Client: The target is a DUF3168 domain-containing protein from a bacterium; DUF marks a domain of unknown function. The binder is a 65-residue minibinder.
Target sequence: MKNFDTVVLITENMQKALCAEGVNFSLCAFEDDSALPASLLPHGQIFYTGETFEYAHGQRPVYAEAGFVVKLLFNAKDAQALTRDGQMWAHRVRGALTIDALNSGGLAIVKRVSRVSITGVDVSNKATLSKMTCRLSVRYREA
Starting design: SDMVRRTRAQIRNNKRLFRKFTREVRANMDGGAADKEVELLRKYFRGEHRYLMSLLRAAQEEAAQ

Modelled complex:
């Protein structure tokens, strides 16, 4: 299976696993979170950040390491709700993105590593628009 | 190819979601505010559509090789 197909399948497995948590996840990479319509919240995005290759003998890659960012945007009434809801979403997102979930369909995923951050996105005179960001790396064997 | 088929399904689902959220907005908001929110939805789903079309083109090119 070509590398393009594998990365797209991993992305689809991520989307399926995350949508099971009851929130739609889009695959579009947006330049600006402020363009997100309020009516979609809570809403998630899966962004592919690129990939590096590991070679063994010769020029053919043996493994690839693909980077992803999973963003979840949500409304919080105040700073306490921001922390509580952001921690809850961080837990649910990391719990959904297991190696088994990402390997659905027989992929050869060897390693998943993730890091999470929670930030306020908009603190104007309305409820705080907030963002939970999970940055992850997925290492898989070239088929 | 399978990637062409999967990507076409994602494009169909993107259109379905746009229609779903547009209906919900118009059912729950008054005219001017609804129009404004629907325009934001349209821009968002148009961006997703453009991304999915770029994937479709890449999948079609690969399948033609």
């Amino acid at each position: 299976m070509k590398n393009f197909d594998t990365v797209v399948l991993i992305t689809e497995n991520m989307q399926k696993a995350l949508c099971a948590e009851g929130v739609n996840f889009s695959l579009c990479a947006f330049e600006d979170d402020s363009a997100l319509p309020a009516s979609l919240l809570p809403h998630g995005q899966i962004f592919y950040t690129g990939e590096t290759f590991e070679y063994a003998h010769g020029q053919r890659p043996v493994y690839a390491e693909a980077g992803f960012v999973v963003k979840l945007l949500f409304n919080a009434k105040d700073a306490q709700a921001l922390t509580r809801d952001g921690q809850m979403w961080a837990h649910r997102v990391r719990g959904a993105l297991t190696i088994d979930a990402l390997n659905s369909g027989g992929l050869a995923i060897v390693k998943r590593v993730s890091r999470v951050s929670i930030t306020g996105v908009d603190v104007s005179n309305k409820a705080t628009l907030s963002k939970m960001t999970c940055r992850l790396s997925v290492r898989y064997r070239e088929a | 190819s399978d990637m062409v088929r999967r990507t076409r399904a994602q494009i169909r689902n993107n259109k379905r979601l746009f229609r779903k959220f547009t209906r919900e907005v118009r059912a729950n908001m008054d005219g001017g505010a609804a129009d404004k929110e629907v325009e934001l939805l349209r821009k968002y789903f148009r961006g997703e559509h453009r991304y999915l079309m770029s994937l479709l083109r890449a999948a079609q090119e690969e399948a033609a090789q």
Where does the binder sit?

Consultant: It lays two helices against one patch of the target. One part of that patch is helical: F4, D5, V8, L9, E12 and Q15, then A38, S39 and L40. Between them runs a long loop, N24 to P37, with H43 on a strand nearby. Much of this surface is greasy (V8, L9, L27, F30, L36, P37, L40), with acids at D5, E12 and E31 to D33. Both the complexes and the binding outcomes here are computed from models, not measured.

Client: Take the mutant M3F/F21I/E48R. What do the three changes do to the starting design?

Consultant: Together they are expected to hurt, so the starting design stays the best design so far. On binder helix 1, M3 packs on target V8 and L9, and F21 on L40. On helix 2, the side chain of E48 H-bonds to the backbone of L27 and C28. The model places none of the replacements reliably. E48R reverses a charge where those H-bonds were, which may contribute, but the three changes can't be separated.

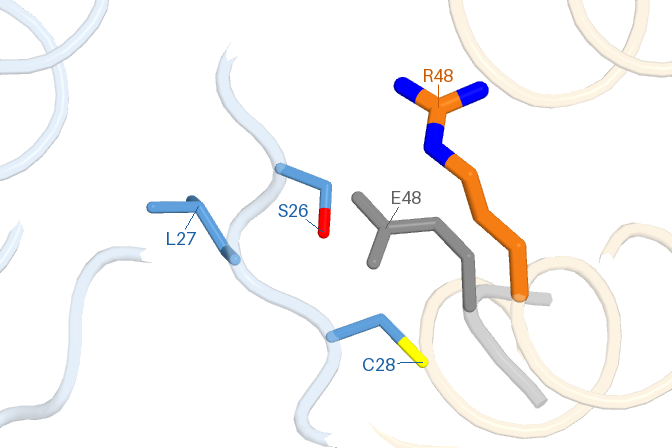
Close-up of E48R, with the old side chain in gray, the new one in orange and target residues S26, L27 and C28 in blue. The close-ups each come from a single predicted structure, whose polar contacts are dashed; a bond that most other predictions lack is treated as absent in the text.

Client: And V25F/L41W/A59R, again on the starting design?

Consultant: This mutant scores below the best design so far, which is unchanged. L41, on helix 2, packs on target P37 and L40. V25 and A59 are at the fringe, just grazing S39 and F4. All three new side chains are bulkier, and none settles into a dependable position. Perhaps the added size is hard to fit, though the model doesn't show which change matters.

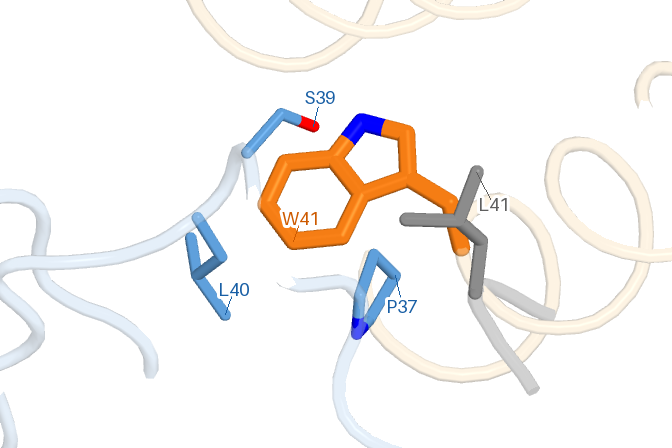
Close-up of L41W beside target residues P37, S39 and L40.

Client: Next is F21P/E24A/G47E. How does it compare?

Consultant: It comes out about level, so nothing is carried forward. P21 only brushes target S39 and L40, where F21 packed on L40, but the neighboring F18 now packs there. E24 touches nothing before or after its change. On helix 2, G47 has almost no contact, while E47 packs on target F30 and H-bonds to the backbone of E31, with the acid of E31 uncomfortably near. Y44 trades its H-bonds to S26 and H43 for one to the backbone of D32. The gains and losses plausibly offset each other.

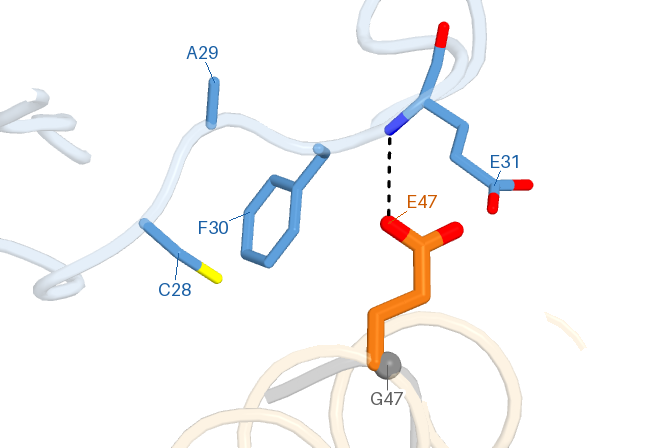
Close-up of G47E near target residues C28, A29, F30 and E31.

Client: What if F21P is the only change to the starting design?

Consultant: Alone, it makes a poorer predicted binder, and the starting design remains the best. F21 gives helix 1 an aromatic side chain against target L40; proline is smaller, and here its pose is uncertain. Lost greasy contact is a likely reason. Since the previous mutant holds level with the same proline, its other changes seem able to offset the cost.

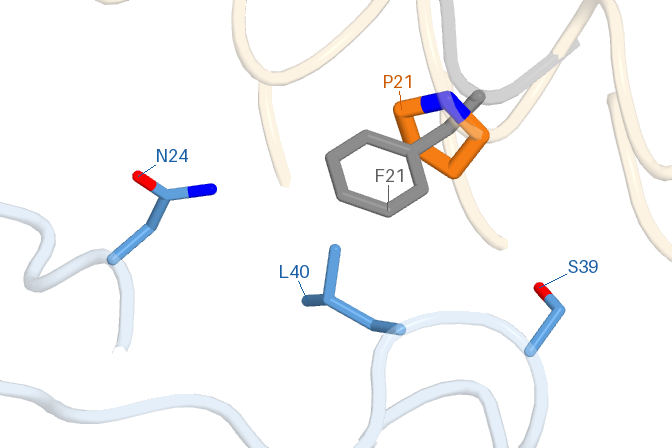
Close-up of F21P near target residues N24, S39 and L40.

Client: How about L41S/E62D/Q65F?

Consultant: The predicted effect is negative, and the best design so far doesn't change. L41 packs on target P37 and L40, so serine puts a small polar group where a greasy one sat. E62, near the end of helix 2, packs on K2 but lies close to the like charge of D5; aspartate keeps that charge. Q65, in the tail, has no steady contact. None of the new side chains is placed with confidence, so L41S is only the most plausible culprit.

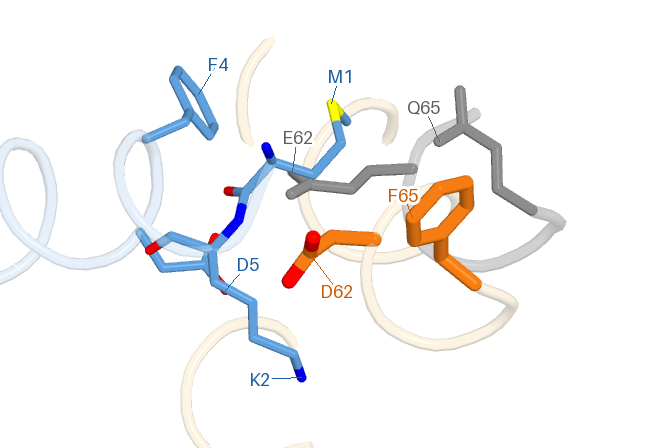
Close-up of E62D and Q65F near target residues M1, K2, F4 and D5.

Client: Then a single change, E37N. What does it do?

Consultant: E37N is predicted to bind more weakly than the starting design, which stays in place. E37, on helix 2, H-bonds to target S39 and to the backbone of A38 and S39. Asparagine is also polar, but it is shorter and uncharged, and the model finds no trustworthy pose for it. The shorter side chain may not keep those H-bonds.

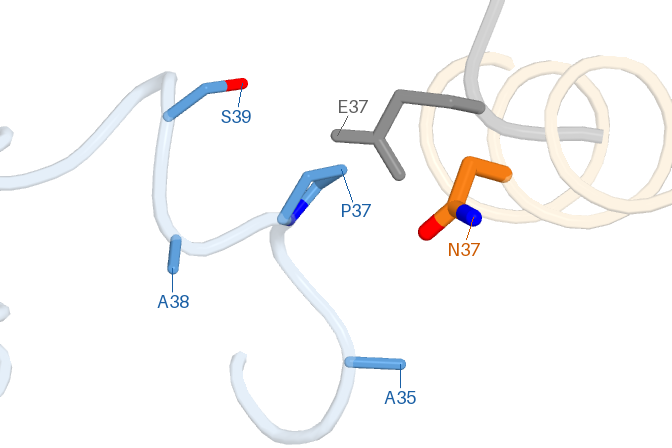
Close-up of E37N near target residues A35, P37, A38 and S39.

Client: Now F21P/G47E/E48P, with two of its changes seen before. Where does it land?

Consultant: Far above the starting design in the predictions: this mutant becomes the best design so far, and all three changes are carried forward. P48 gives up E48's H-bonds to the backbone of L27 and C28, yet still packs on target S26 and C28 and adds F30. E47 packs on F30 and E31 and H-bonds to the backbone of E31. F18 picks up L40, while Y44 gains A35 and an H-bond to the backbone of D32. A compact, nonpolar proline may suit this loop better than a charged side chain, though the gain belongs to the combination.

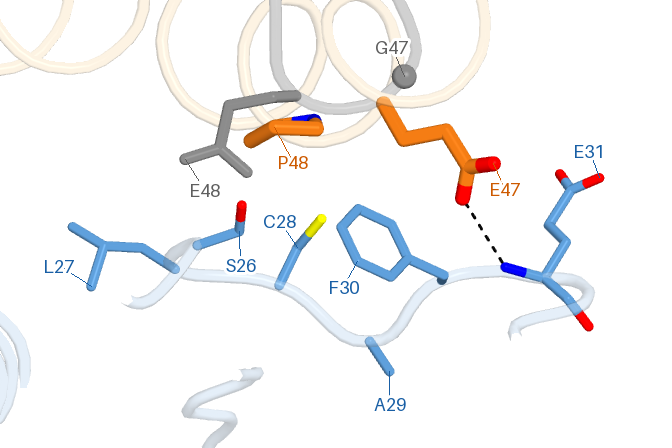
Close-up of E48P and G47E near target residues S26, L27, C28, A29, F30 and E31.

Client: On that new best design, what does T7I do?

Consultant: T7I is expected to help, so it is carried forward too. T7 sits on helix 1 without steady contact, and I7 just grazes target V8. A greasy side chain suits that greasy neighbor better than threonine's hydroxyl, which is a reasonable guess at the cause. The contacts explain it only in part, because L55 on helix 2 stops packing on V8.

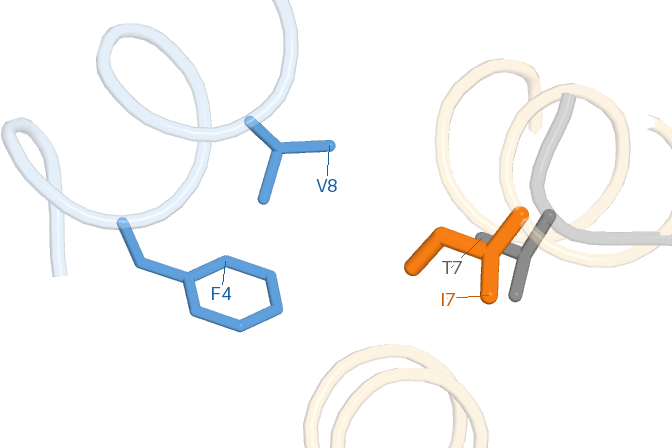
Close-up of T7I near target residues F4 and V8.

Client: With I7 in place, consider Y44F/L55Y/A59I.

Consultant: That is a poorer predicted binder than the best design so far, which stands. F44 keeps the aromatic packing on target F30, A35, L36 and P37 but loses the hydroxyl, and with it the H-bond to the backbone of D32. Y55 still packs on F4, adds V8 and H-bonds to D5. Residue 59 touches nothing either way. Meanwhile Y51 loses L27 and C28. The lost contacts may outweigh the new ones, but no single change can be blamed.

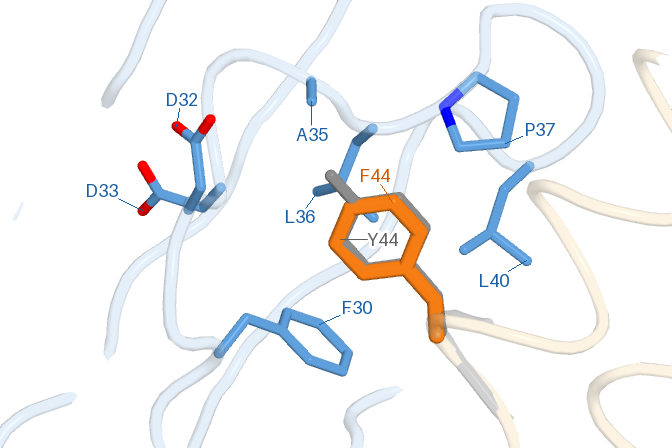
Close-up of Y44F near target residues F30, D32, D33, A35, L36, P37 and L40.

Client: P48Q changes only the proline. Does glutamine do the same job?

Consultant: No; it scores far below the best design so far, which keeps its proline. On paper Q48 looks busier: it H-bonds to target S26 and to the backbone of L27, and still packs on S26 and C28. What it loses is the packing on F30. A likely reading is that nonpolar contact counts for more here than extra H-bonds. As the only change, it ties the large predicted loss to this position.

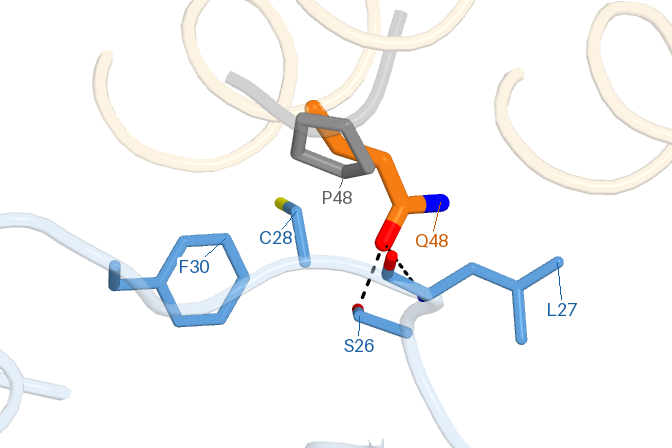
Close-up of P48Q near target residues S26, L27, C28 and F30.

Client: What about I7Y/L17Q/F18E, all on helix 1?

Consultant: The combination is expected to hurt badly, and the best design so far is kept. Y7 actually packs on target V8, and Q17 keeps N24 while H-bonding to the backbone of F25. But E18 loses L40 altogether, and Y44 shifts, giving up F30, A35 and the backbone of D32 for S26, L40 and H43. A charged group is a poor stand-in for phenylalanine against a leucine, so F18E is the likeliest problem, though not an isolated one.

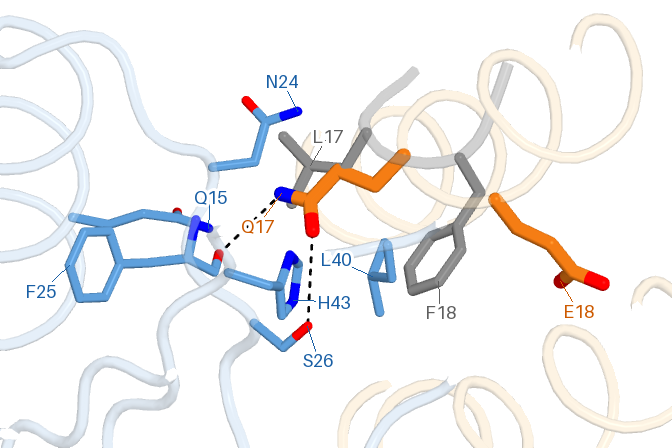
Close-up of L17Q and F18E near target residues Q15, N24, F25, S26, L40 and H43.

Client: And Y44I by itself?

Consultant: Its predicted effect is strongly negative, so Y44 stays. That tyrosine, on helix 2, packs on target F30, A35, L36 and P37 and H-bonds to the backbone of D32. Isoleucine is greasy but has neither the aromatic ring nor the hydroxyl, and its pose is unreliable. Losing both features at once probably explains the drop.

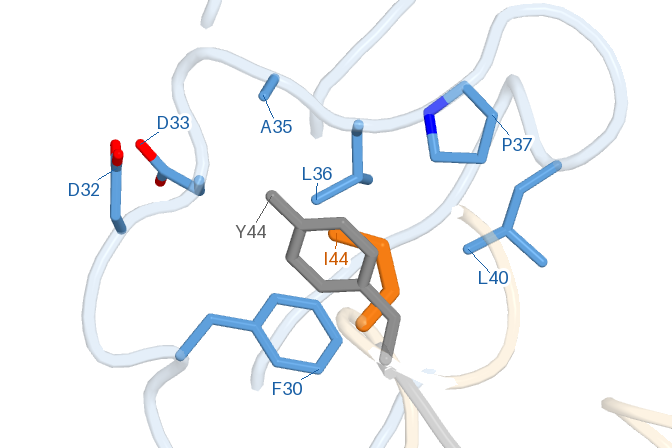
Close-up of Y44I, laid onto the earlier design's pose, near target residues F30, D32, D33, A35, L36, P37 and L40.

Client: Try R6M/Q10S/E47V on the same design.

Consultant: This mutant is predicted to bind much more weakly, and the best design so far is unchanged. On helix 1, R6 forms a salt bridge with target E12 and packs on L9, while Q10 H-bonds to E12 and packs on L27. On helix 2, E47 H-bonds to the backbone of E31. Methionine and valine can't replace those polar links, and serine is shorter than glutamine. That fits the result, but the three losses come together and the new poses are unclear.

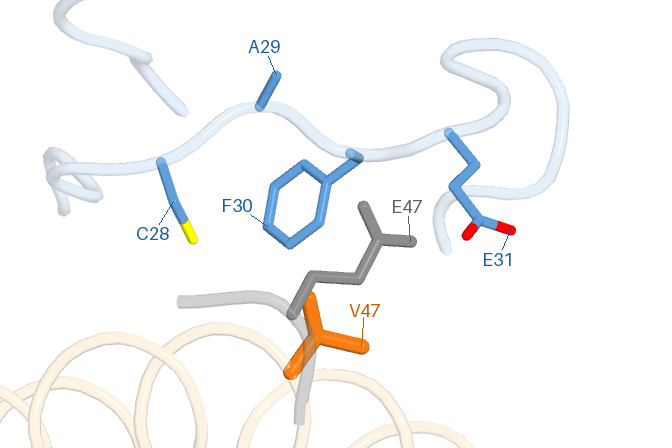
Close-up of E47V near target residues C28, A29, F30 and E31.

Client: R16H/L17M/L41E is next. What is the prediction?

Consultant: Far below the best design so far, which remains. R16 scarcely reaches target N24, and L17 packs on it. L41 lies against P37 and L40, where glutamate sets a charge on a greasy surface. That is the most obvious mismatch, but with no new side chain placed confidently, the share of each change is unknown.

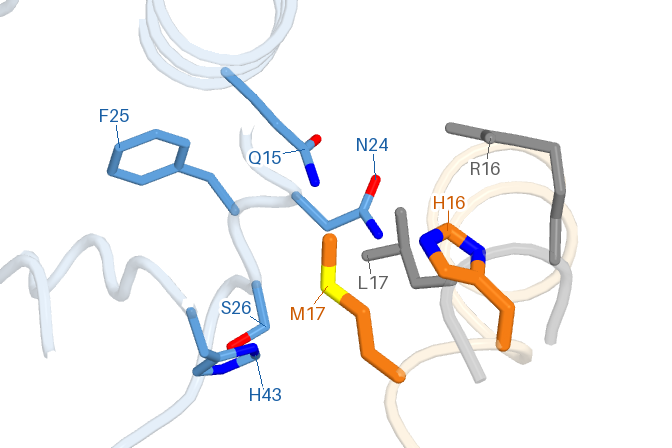
Close-up of L17M and R16H near target residues Q15, N24, F25, S26 and H43.

Client: How does F18Q/L40I/L55K fare?

Consultant: It is a much poorer predicted binder, so none of it is kept. All three original side chains are greasy and meet greasy target residues: F18 on L40, the binder's own L40 on P37, and L55 on F4. Two become polar or charged, a likely cost, while L40I changes only the shape. The modelled poses are too uncertain to divide the loss.

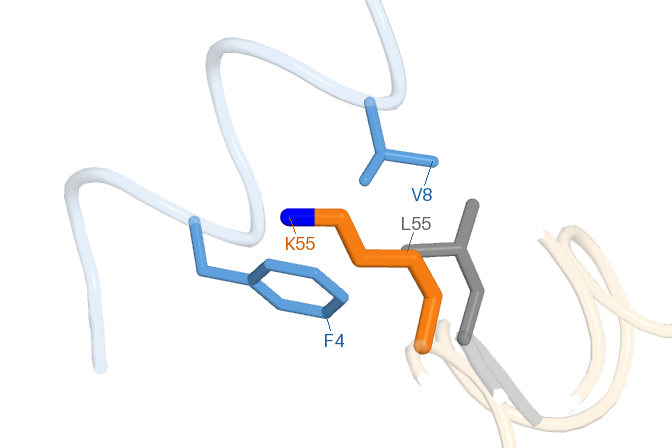
Close-up of L55K near target residues F4 and V8.

Client: And L41F/Y44F/A58G?

Consultant: Again the prediction falls far below the best design so far, which holds. L41 packs on target P37 and L40, Y44 covers F30 to P37, and A58 merely skims F4. F41 is larger than leucine, F44 lacks the hydroxyl that can H-bond, and glycine tends to loosen a helix. Any of these could contribute; without a confident pose, the contacts don't settle it.

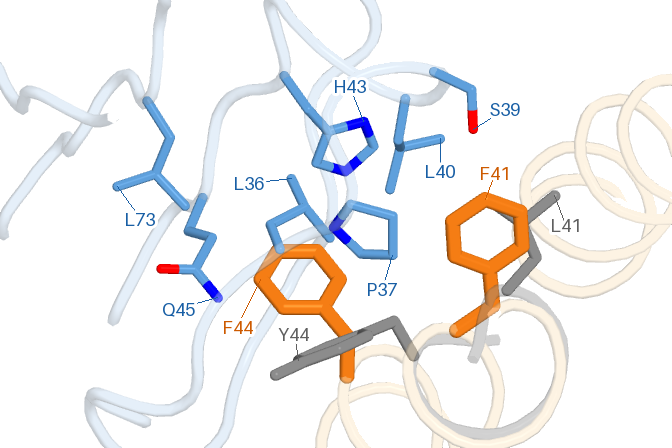
Close-up of Y44F and L41F near target residues L36, P37, S39, L40 and H43.

Client: Which design comes out best overall?

Consultant: The one carrying T7I/F21P/G47E/E48P, predicted to be a far better binder than the starting design, with a confidently modelled interface.
Best design: SDMVRRIRAQIRNNKRLFRKPTREVRANMDGGAADKEVELLRKYFREPHRYLMSLLRAAQEEAAQ

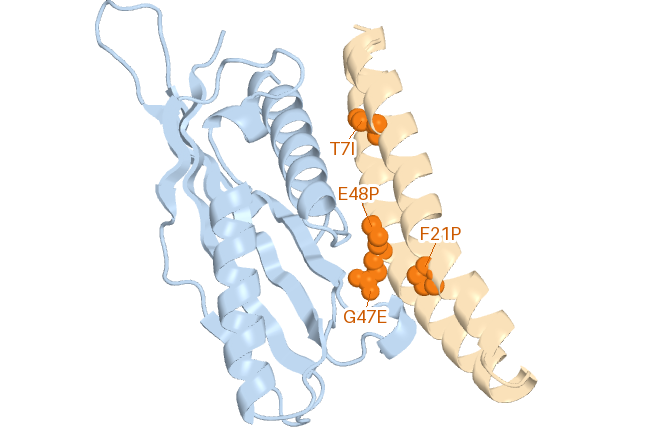
The whole final complex, target in pale blue and binder in pale orange, with the side chains that differ from the start shown as orange spheres.

Client: So what does this target want from a binder?

Consultant: The predictions favor a greasy two-helix face with a few well-placed polar side chains. The clearest lessons come from single changes. Position 48 wants compact, nonpolar proline against S26, C28 and F30; glutamine fails there despite its H-bonds. Position 44 wants an aromatic side chain over F30, A35, L36 and P37. Tyrosine is the safe choice, although the value of its hydroxyl is never isolated. Position 37 favors glutamate, facing A38 and S39, over asparagine. Position 7 gains from isoleucine near V8.

Other positions keep some doubt, because their changes came in groups. L41 looks best left as leucine against P37 and L40: tryptophan, phenylalanine, serine and glutamate all sit in losing mutants. F18 on L40, L17 on N24 and L55 on F4 also look worth keeping, as do R6 and Q10 facing E12. E47 belongs to the winning combination, even with E31 close by. P21 is tolerated there but hurts alone, so it isn't a general recommendation.

Avoid putting charge or extra polarity against P37, L40 or F4, and don't judge a change by its number of H-bonds. Be wary of proline elsewhere, since it usually strains a helix.